# Fitting a minibinder to a Bacteroidota dioxygenase

Phe34 sat in a loop of our target, an Fe2OG dioxygenase domain-containing protein from Bacteroidota, with two more aromatic residues, His35 and Tyr37, close behind. Every structure and outcome here was computed, with no measured affinity to back it.

The target: MPEGFYYYPDFISQAEEQQLMEIIQQIELHAMVFHQYTAKRKVASFGYDYNFSTRKITKGISIPETFNWIIDRVSEQLMVSRDQIAELLVTEYPVGSVINWHRDAPPFESIAGISLGIDCIFKLRPYEKSLQSRKSIISLPVRQRSLYIMQGPARTDWEHSTAPITDIRYSITFRTLKPG

The 73-residue starting binder: MYTPEEVPNLSDEELKESKKVVDARIIDLLNEASGTFFGDLQDPDDLQKELFELFELAQAMLKEFEKRERERQ

Predicted starting complex, target first:
């Protein structure tokens, strides 16, 4: 695994997963929009939002208190204070969804994600094109109820993607801001 | 796939059909992008480059449609 990538299977229990799914059911999710185009994926973002059209961080809706217990758990695992969690993003992925090769947006430092509903295949590759090959791709089954963390080199020097999913998947991702 | 500079030379049918293909491709790329997907803004990846190129092409096609509508008036 790349330095700074950490994976914790069974991070939350089945009961905790059900609790998060019930919270998500009460959140209004919106389709992702790029100019006049609408994606199938639906999201709700809390805290600070990165707008890729304007390239700016903006203050959005406060993170609901119903997430406090999971924020405490995740921030402890990231080794940050809970107030360093700048963005909480809920995402609904329709059947067949793929997330292509990327790194998270430039203002964010540490990334954590909780996978809900189903497993998915996570893939990692070096960002530097000269280092990319079939042998440099790492595949990881990211199980439902797991936590993954991307810090340091895993955040900056590696891209990640997901394989097509066979059922609706949910994720909650947590991001900190870079110092400065 | 046409370049933005080739757009004025397309027939009405070619323009109409090509716009559908470009729009569909943009939607496919968006469905594959992360919710916070933008990457390094100074060194965009291949996905971002394709998305931006297709968007520029789509904008050129829209402008050409508007131009042809004005010329028919």
């Amino acid at each position: 695994m790349p330095e700074g990538f950490y994976y914790y299977p069974d991070f939350i229990s089945q009961a905790e997963e059900q609790q998060l799914m019930e919270i998500i059911q009460q959140i209004e999710l919106h389709a992702m929009v790029f100019h006049q185009y609408t994606a199938k994926r639906k999201v709700a973002s809390f805290g600070y939002d990165y707008n890729f059209s304007t390239r700016k961080i903006t203050k959005g809706i406060s993170i609901p208190e119903t997430f406090n217990w999971i924020i405490d758990r995740v921030s402890e695992q990231l080794m940050v204070s809970r107030d360093q969690i700048a963005e909480l993003l809920v995402t609904e992925y329709p059947v067949g969804s793929v997330i292509n090769w990327h790194r998270d947006a430039p203002p964010f430092e540490s990334i954590a994600g909780i996978s809900l509903g189903i497993d998915c295949i996570f893939k990692l590759r070096p960002y530097e094109k000269s280092l990319q090959s079939r042998k440099s791709i790492i595949s990881l089954p990211v199980r439902q109820r797991s936590l993954y963390i991307m810090q340091g080199p895993a955040r900056t020097d590696w891209e990640h993607s997901t394989a097509p999913i066979t059922d609706i998947r949910y994720s909650i991702t947590f991001r900190t801001l870079k110092p400065g | 796939m046409y370049t933005p500079e080739e757009v004025p030379n397309l027939s009405d049918e070619e323009l109409k059909e090509s716009k559908k293909v470009v729009d569909a491709r943009i939607i496919d790329l968006l469905n594959e992008a992360s919710g916070t997907f933008f990457g390094d803004l100074q060194d965009p990846d291949d996905l971002q480059k394709e998305l931006f190129e297709l968007f520029e092409l789509a904008q050129a096609m829209l402008k050409e449609f508007e131009k042809r509508e004005r010329e028919r008036q």

The binder's second helix lay against target Tyr37, its third met target Phe34, and the loop between them reached target Arg41 and Tyr50. Each trial mutated the incumbent, the best binder so far, and was ranked against it.

## Trial 1

Asparagine 31 to leucine, alanine 33 to isoleucine and leucine 51 to phenylalanine together ranked lower. In the binder's second helix, Asn31 had hydrogen-bonded to the backbone of target Lys40, which leucine's side chain cannot do. That loss may have mattered, but the variant could not be placed reliably.

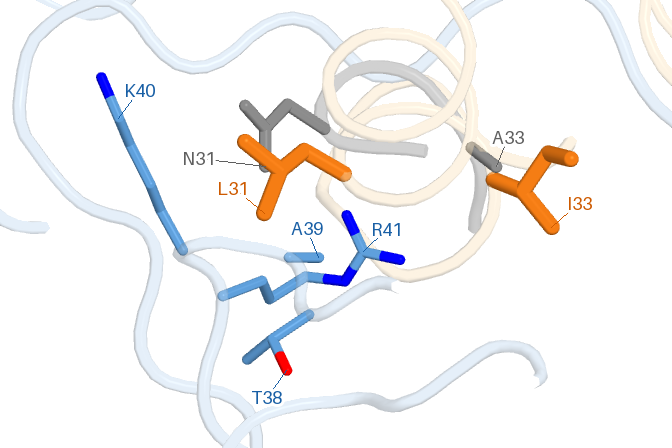
Asparagine 31 to leucine and alanine 33 to isoleucine, overlaid on the earlier pose near target Lys40 and Arg41, with old side chains gray, new ones orange and target residues blue. Each close-up shows one of several predicted models, with close polar atoms joined by dashes; the discussion ignores those that don't recur across predictions.

## Trial 2

Isoleucine 26 to valine, asparagine 31 to glutamine and phenylalanine 37 to asparagine came out far behind in the prediction. No dependable pose emerged. Valine may have fallen short of target Tyr37, while the longer glutamine may have overshot the Lys40 backbone.

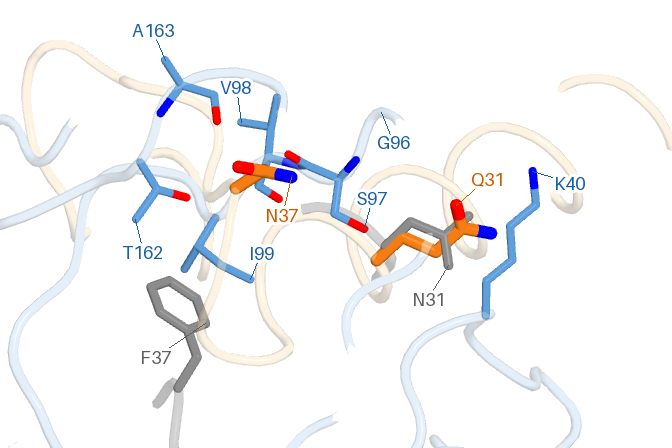
Asparagine 31 to glutamine and phenylalanine 37 to asparagine, overlaid on the earlier pose with target Lys40, Val98 and Ile99.

## Trial 3

Glycine 35 to phenylalanine, phenylalanine 37 to isoleucine and phenylalanine 55 to histidine were predicted to impair binding. The binder's third-helix Phe55 had rested against target Phe34, His35 and Tyr37. A more polar ring there, or bulk replacing the loop glycine, could have been responsible, though the new geometry was uncertain.

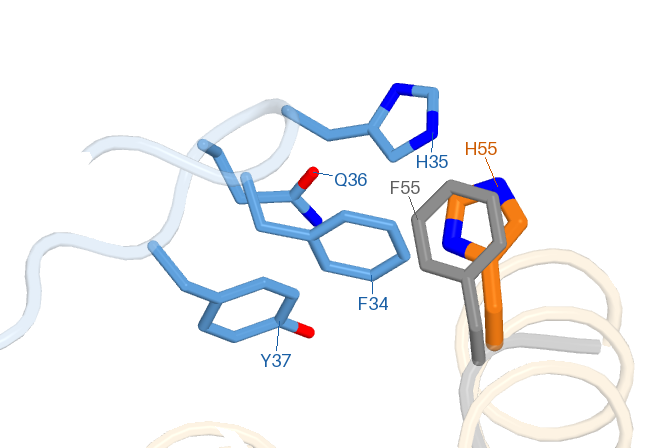
Phenylalanine 55 to histidine, overlaid on the earlier pose beside target Phe34, His35 and Tyr37.

## Trial 4

Glycine 39 to tyrosine, alone, was expected to hurt. The glycine had grazed target Pro106, and the variant found no convincing placement. Perhaps the binder's loop needed glycine's flexibility or lacked room for a ring.

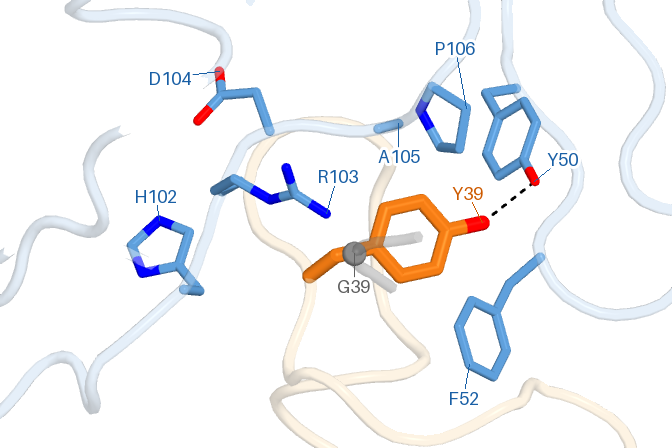
Glycine 39 to tyrosine near target Tyr50, Phe52 and Pro106.

## Trial 5

Serine 34 to threonine, leucine 47 to lysine and leucine 51 to valine ranked about level, so the incumbent stayed. The loop threonine gained contact with target Met32 and hydrogen bonds to Arg41. On the third helix, lysine brushed target His102 and valine still met Phe34. The extra contacts brought no evident benefit.

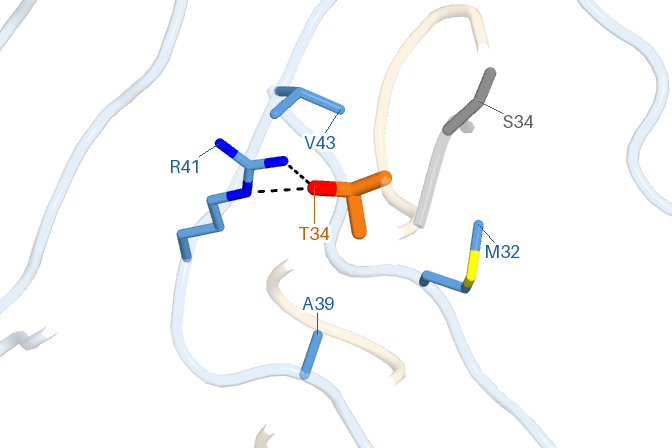
Serine 34 to threonine near target Met32 and Arg41, with the old binder overlaid on the new pose.

## Trial 6

Leucine 51 to phenylalanine ranked far higher and became the incumbent. Both side chains met target Phe34, but a broad aromatic ring plausibly fitted it better. The pose also shifted, bringing binder Thr36 against target Asp104 and Ala105, with a hydrogen bond to the Arg103 backbone. In trial 1, the accompanying mutations had apparently masked this benefit.

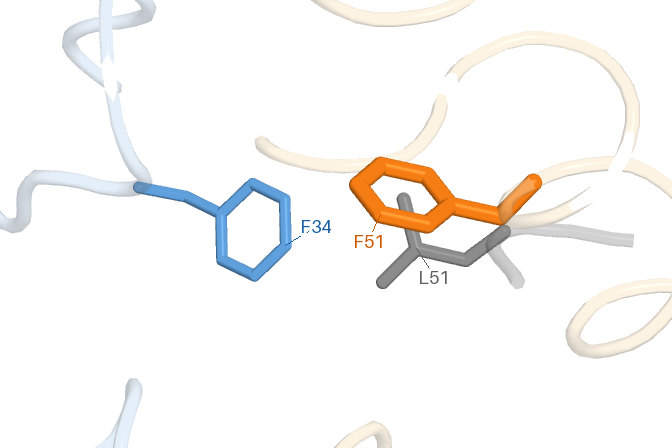
Leucine 51 to phenylalanine beside target Phe34.

## Trial 7

With isoleucine 26 to leucine, leucine 30 to tryptophan and threonine 36 to valine, the design was expected to be a much weaker binder. Its pose was unresolved. Tryptophan may have crowded the space among target Phe34, Tyr37 and Ala39, and valine lacked the hydroxyl that had bonded to target Arg103.

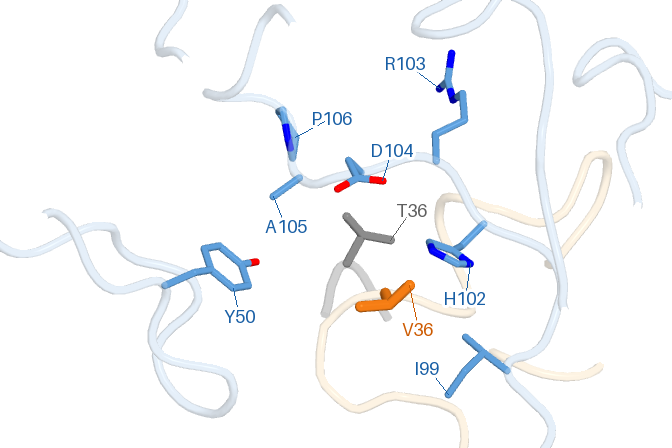
Threonine 36 to valine, overlaid on the earlier pose near target Arg103, Asp104 and Ala105.

## Trial 8

Alanine 33 to serine, phenylalanine 37 to asparagine and aspartate 43 to leucine were predicted to improve binding, and all three loop mutations were kept. Serine preserved the backbone hydrogen bond to target Arg41, while asparagine and leucine made glancing new contacts with target Met32 and Asn100.

As the pose shifted, binder Thr36 left its previous partners for target Leu89, binder Asp40 met target Phe52, and binder Pro44 met target Asn100. The loop may have settled better overall, but no single mutation could be credited.

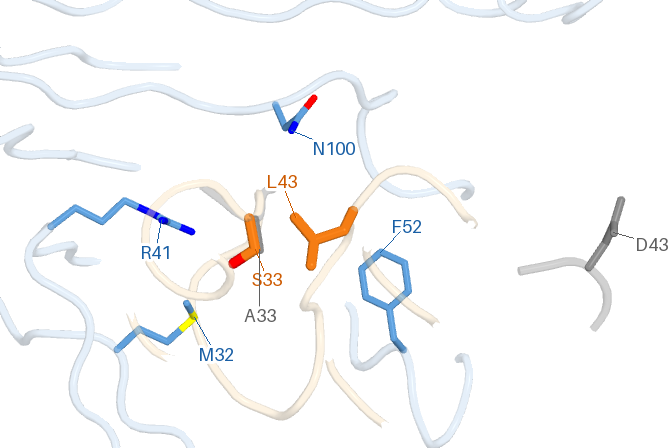
Alanine 33 to serine and aspartate 43 to leucine with target Met32, Arg41, Phe52 and Asn100.

## Trial 9

Isoleucine 26 to glutamate ranked far lower. The isoleucine had laid a nonpolar surface against target Tyr37. Burying a charge there would probably have been costly, although no trustworthy pose was available to confirm it.

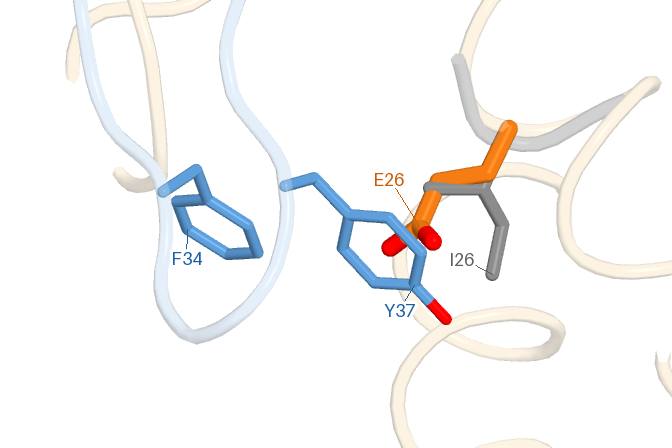
Isoleucine 26 to glutamate, overlaid on the earlier pose beside target Phe34 and Tyr37.

## Trial 10

On the third helix, phenylalanine 51 to isoleucine, alanine 58 to glycine and leucine 62 to tyrosine were expected to hurt badly. Tyrosine gained firmer contact with target Gln36, but isoleucine lost hold of target Phe34, and binder Asn31 lost its backbone bond to target Arg41. Removing the ring was a likely cause, given trial 6, though glycine may also have loosened the helix.

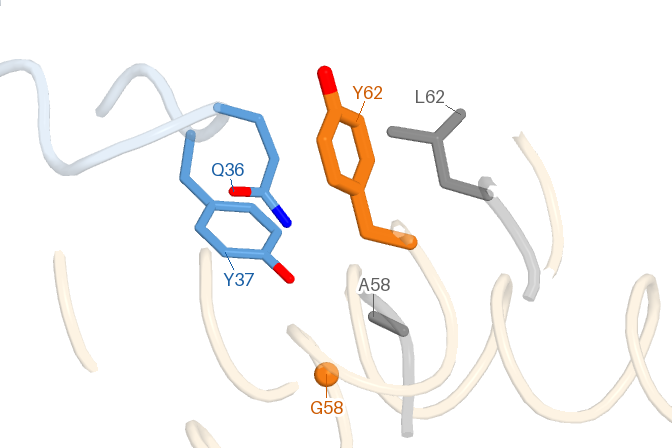
Alanine 58 to glycine and leucine 62 to tyrosine beside target Gln36 and Tyr37.

## Trial 11

Aspartate 23 to phenylalanine, isoleucine 26 to leucine and serine 33 to glutamate fell far behind in the prediction. The binder's second-helix Asp23 had hydrogen-bonded to target Tyr37, a bond phenylalanine could not supply. With the new arrangement unclear, the other two mutations remained suspects too.

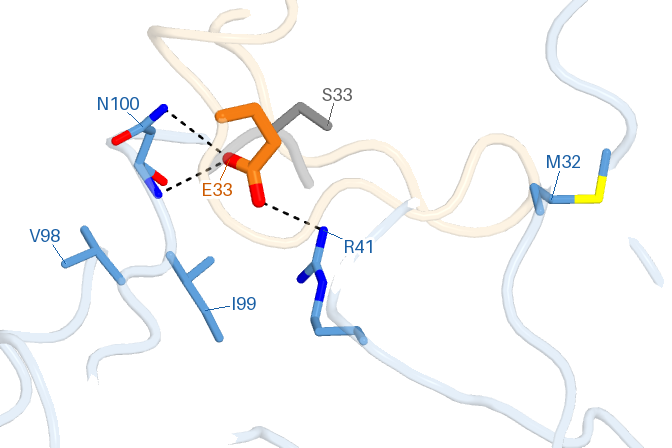
Serine 33 to glutamate near target Met32, Arg41 and Asn100.

## Trial 12

Phenylalanine 38 to glutamate was expected to make a stronger binder, and it was carried forward. This loop phenylalanine, originally against target Tyr50, no longer had a steady partner. Glutamate lay against target Phe34 and hydrogen-bonded to His35, while binder Leu41 gained contact with target Met32. An idle ring had seemingly given way to a useful hydrogen-bond acceptor.

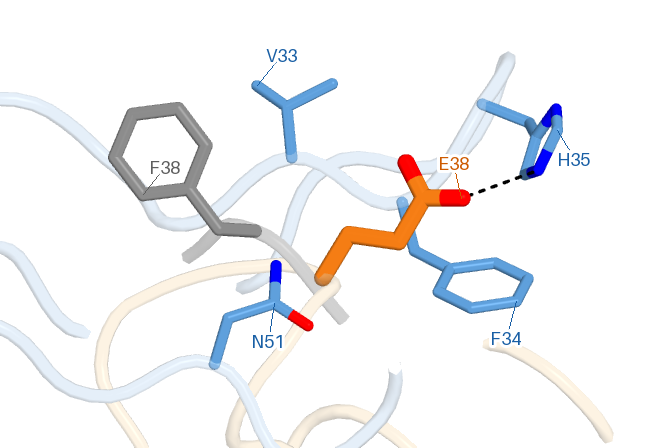
Phenylalanine 38 to glutamate beside target Phe34 and His35.

## Trial 13

Leucine 30 to glutamine, threonine 36 to isoleucine and proline 44 to leucine were predicted to impair binding severely. Binder Leu30 had nestled among target Met32, Phe34 and Tyr37, probably poor surroundings for a polar amide. The loop mutations may also have disturbed contacts with target Val43, Leu89 and Asn100, but the variant's position was uncertain.

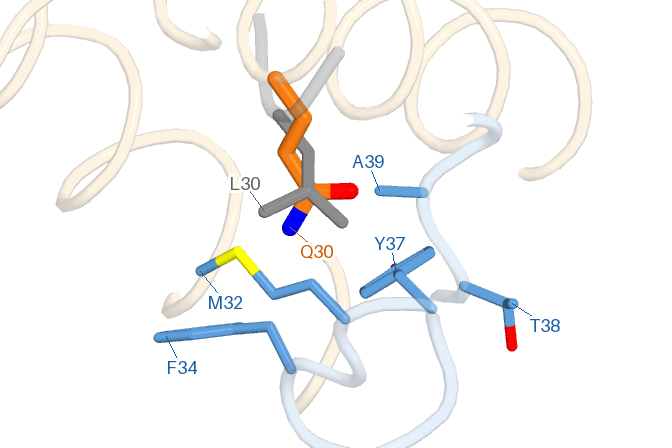
Leucine 30 to glutamine, overlaid on the earlier pose among target Met32, Phe34 and Tyr37.

## Trial 14

Valine 7 to isoleucine, glutamate 32 to isoleucine and phenylalanine 55 to tyrosine came out roughly even and were not kept. Binder position 7, in the first helix, had no steady contact either way. Binder Ile32 traded a side-chain hydrogen bond to target Asn100 for packing against it and Val98, keeping the backbone bond. Tyrosine preserved phenylalanine's contacts, suggesting room for its hydroxyl.

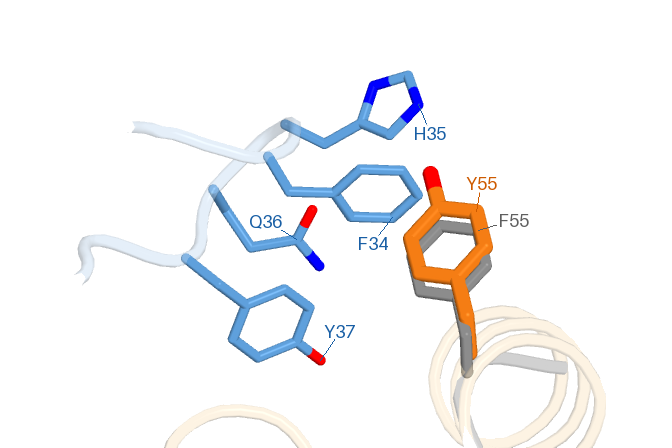
Phenylalanine 55 to tyrosine beside target Phe34, His35 and Tyr37.

## Trial 15

Asparagine 31 to methionine, serine 33 to aspartate and glycine 39 to glutamine ranked much lower. The original residues had hydrogen-bonded to target Lys40, Arg41 and Phe52, respectively. Methionine removed an amide, and glutamine may have strained the loop, though no reliable model showed which bonds survived.

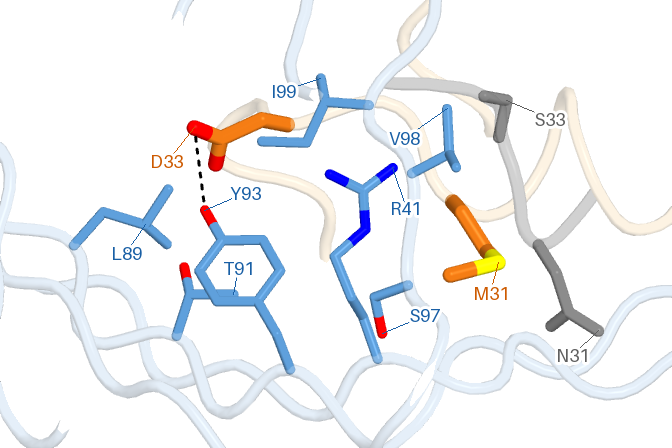
Asparagine 31 to methionine and serine 33 to aspartate with target Arg41, Tyr93 and Ile99.

## Trial 16

Isoleucine 26 to leucine, isoleucine 27 to tryptophan and alanine 58 to tyrosine were expected to weaken binding greatly. Both isoleucines had leaned on target Tyr37, and the alanine had skimmed it. The new complex was poorly defined, but two large rings could have overcrowded that spot.

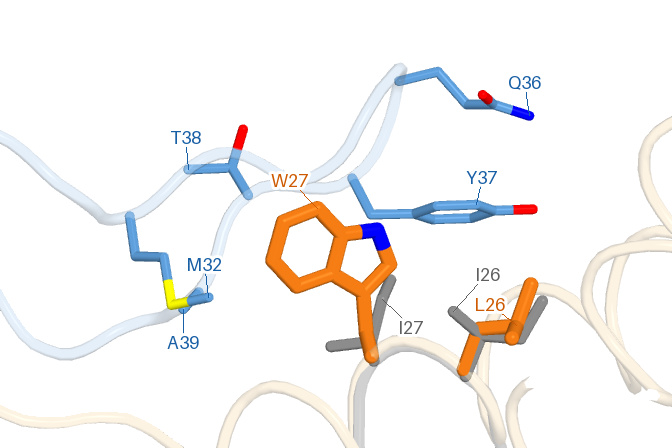
Isoleucine 27 to tryptophan and isoleucine 26 to leucine, overlaid on the earlier pose near target Gln36, Tyr37 and Thr38.

## Trial 17

Glutamate 32 to isoleucine, threonine 36 to proline and phenylalanine 55 to tyrosine left the ranking essentially unchanged, and the incumbent stood. Isoleucine kept the backbone bond to target Asn100, proline retained target Leu89 but lost Val43, and tyrosine still met the aromatic loop. Hydrogen bonds elsewhere were both gained and lost, perhaps cancelling out.

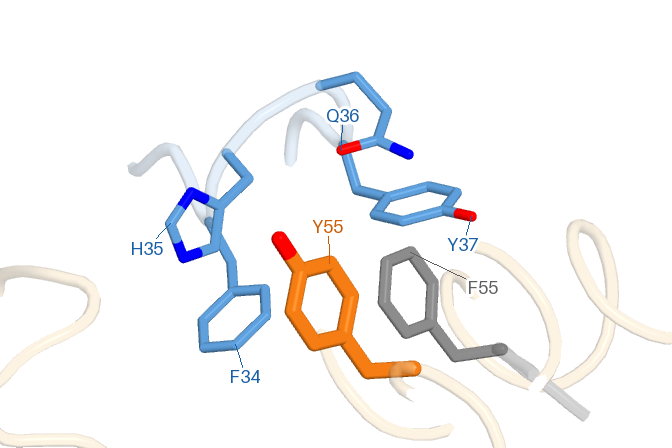
Phenylalanine 55 to tyrosine with target Phe34, His35, Gln36 and Tyr37.

## What the predictions favored

The best design came from trial 12 and ranked far above the start, with a confidently predicted interface. It carried alanine 33 to serine, phenylalanine 37 to asparagine, phenylalanine 38 to glutamate, aspartate 43 to leucine and leucine 51 to phenylalanine.

Its sequence: MYTPEEVPNLSDEELKESKKVVDARIIDLLNESSGTNEGDLQLPDDLQKEFFELFELAQAMLKEFEKRERERQ

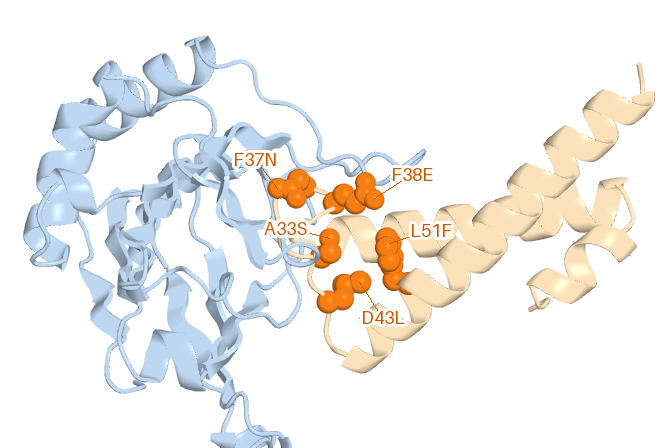
The final complex, with the target pale blue, the binder pale orange and side chains that differ from the start as orange spheres.

The predictions favored a snug nonpolar cover over target Phe34 and Tyr37. On the binder, that meant phenylalanine at 51, phenylalanine or tyrosine at 55, and aliphatic side chains at 26, 27 and 30. Polar partners surrounded this core: binder Asp23 for target Tyr37, binder Asn31 for the target's Lys40 backbone, and binder Glu38 for target His35. Binder positions 32 and 33 held target Asn100 and Arg41 through backbone bonds, with glutamate or isoleucine tolerated at 32 and small residues apparently preferred at 33.

Single mutations argued against glutamate at binder position 26 and tyrosine in place of Gly39. Combined mutations, with less certain blame, argued against replacing binder Asn31, putting a polar side chain at 30, or crowding target Tyr37 with larger rings.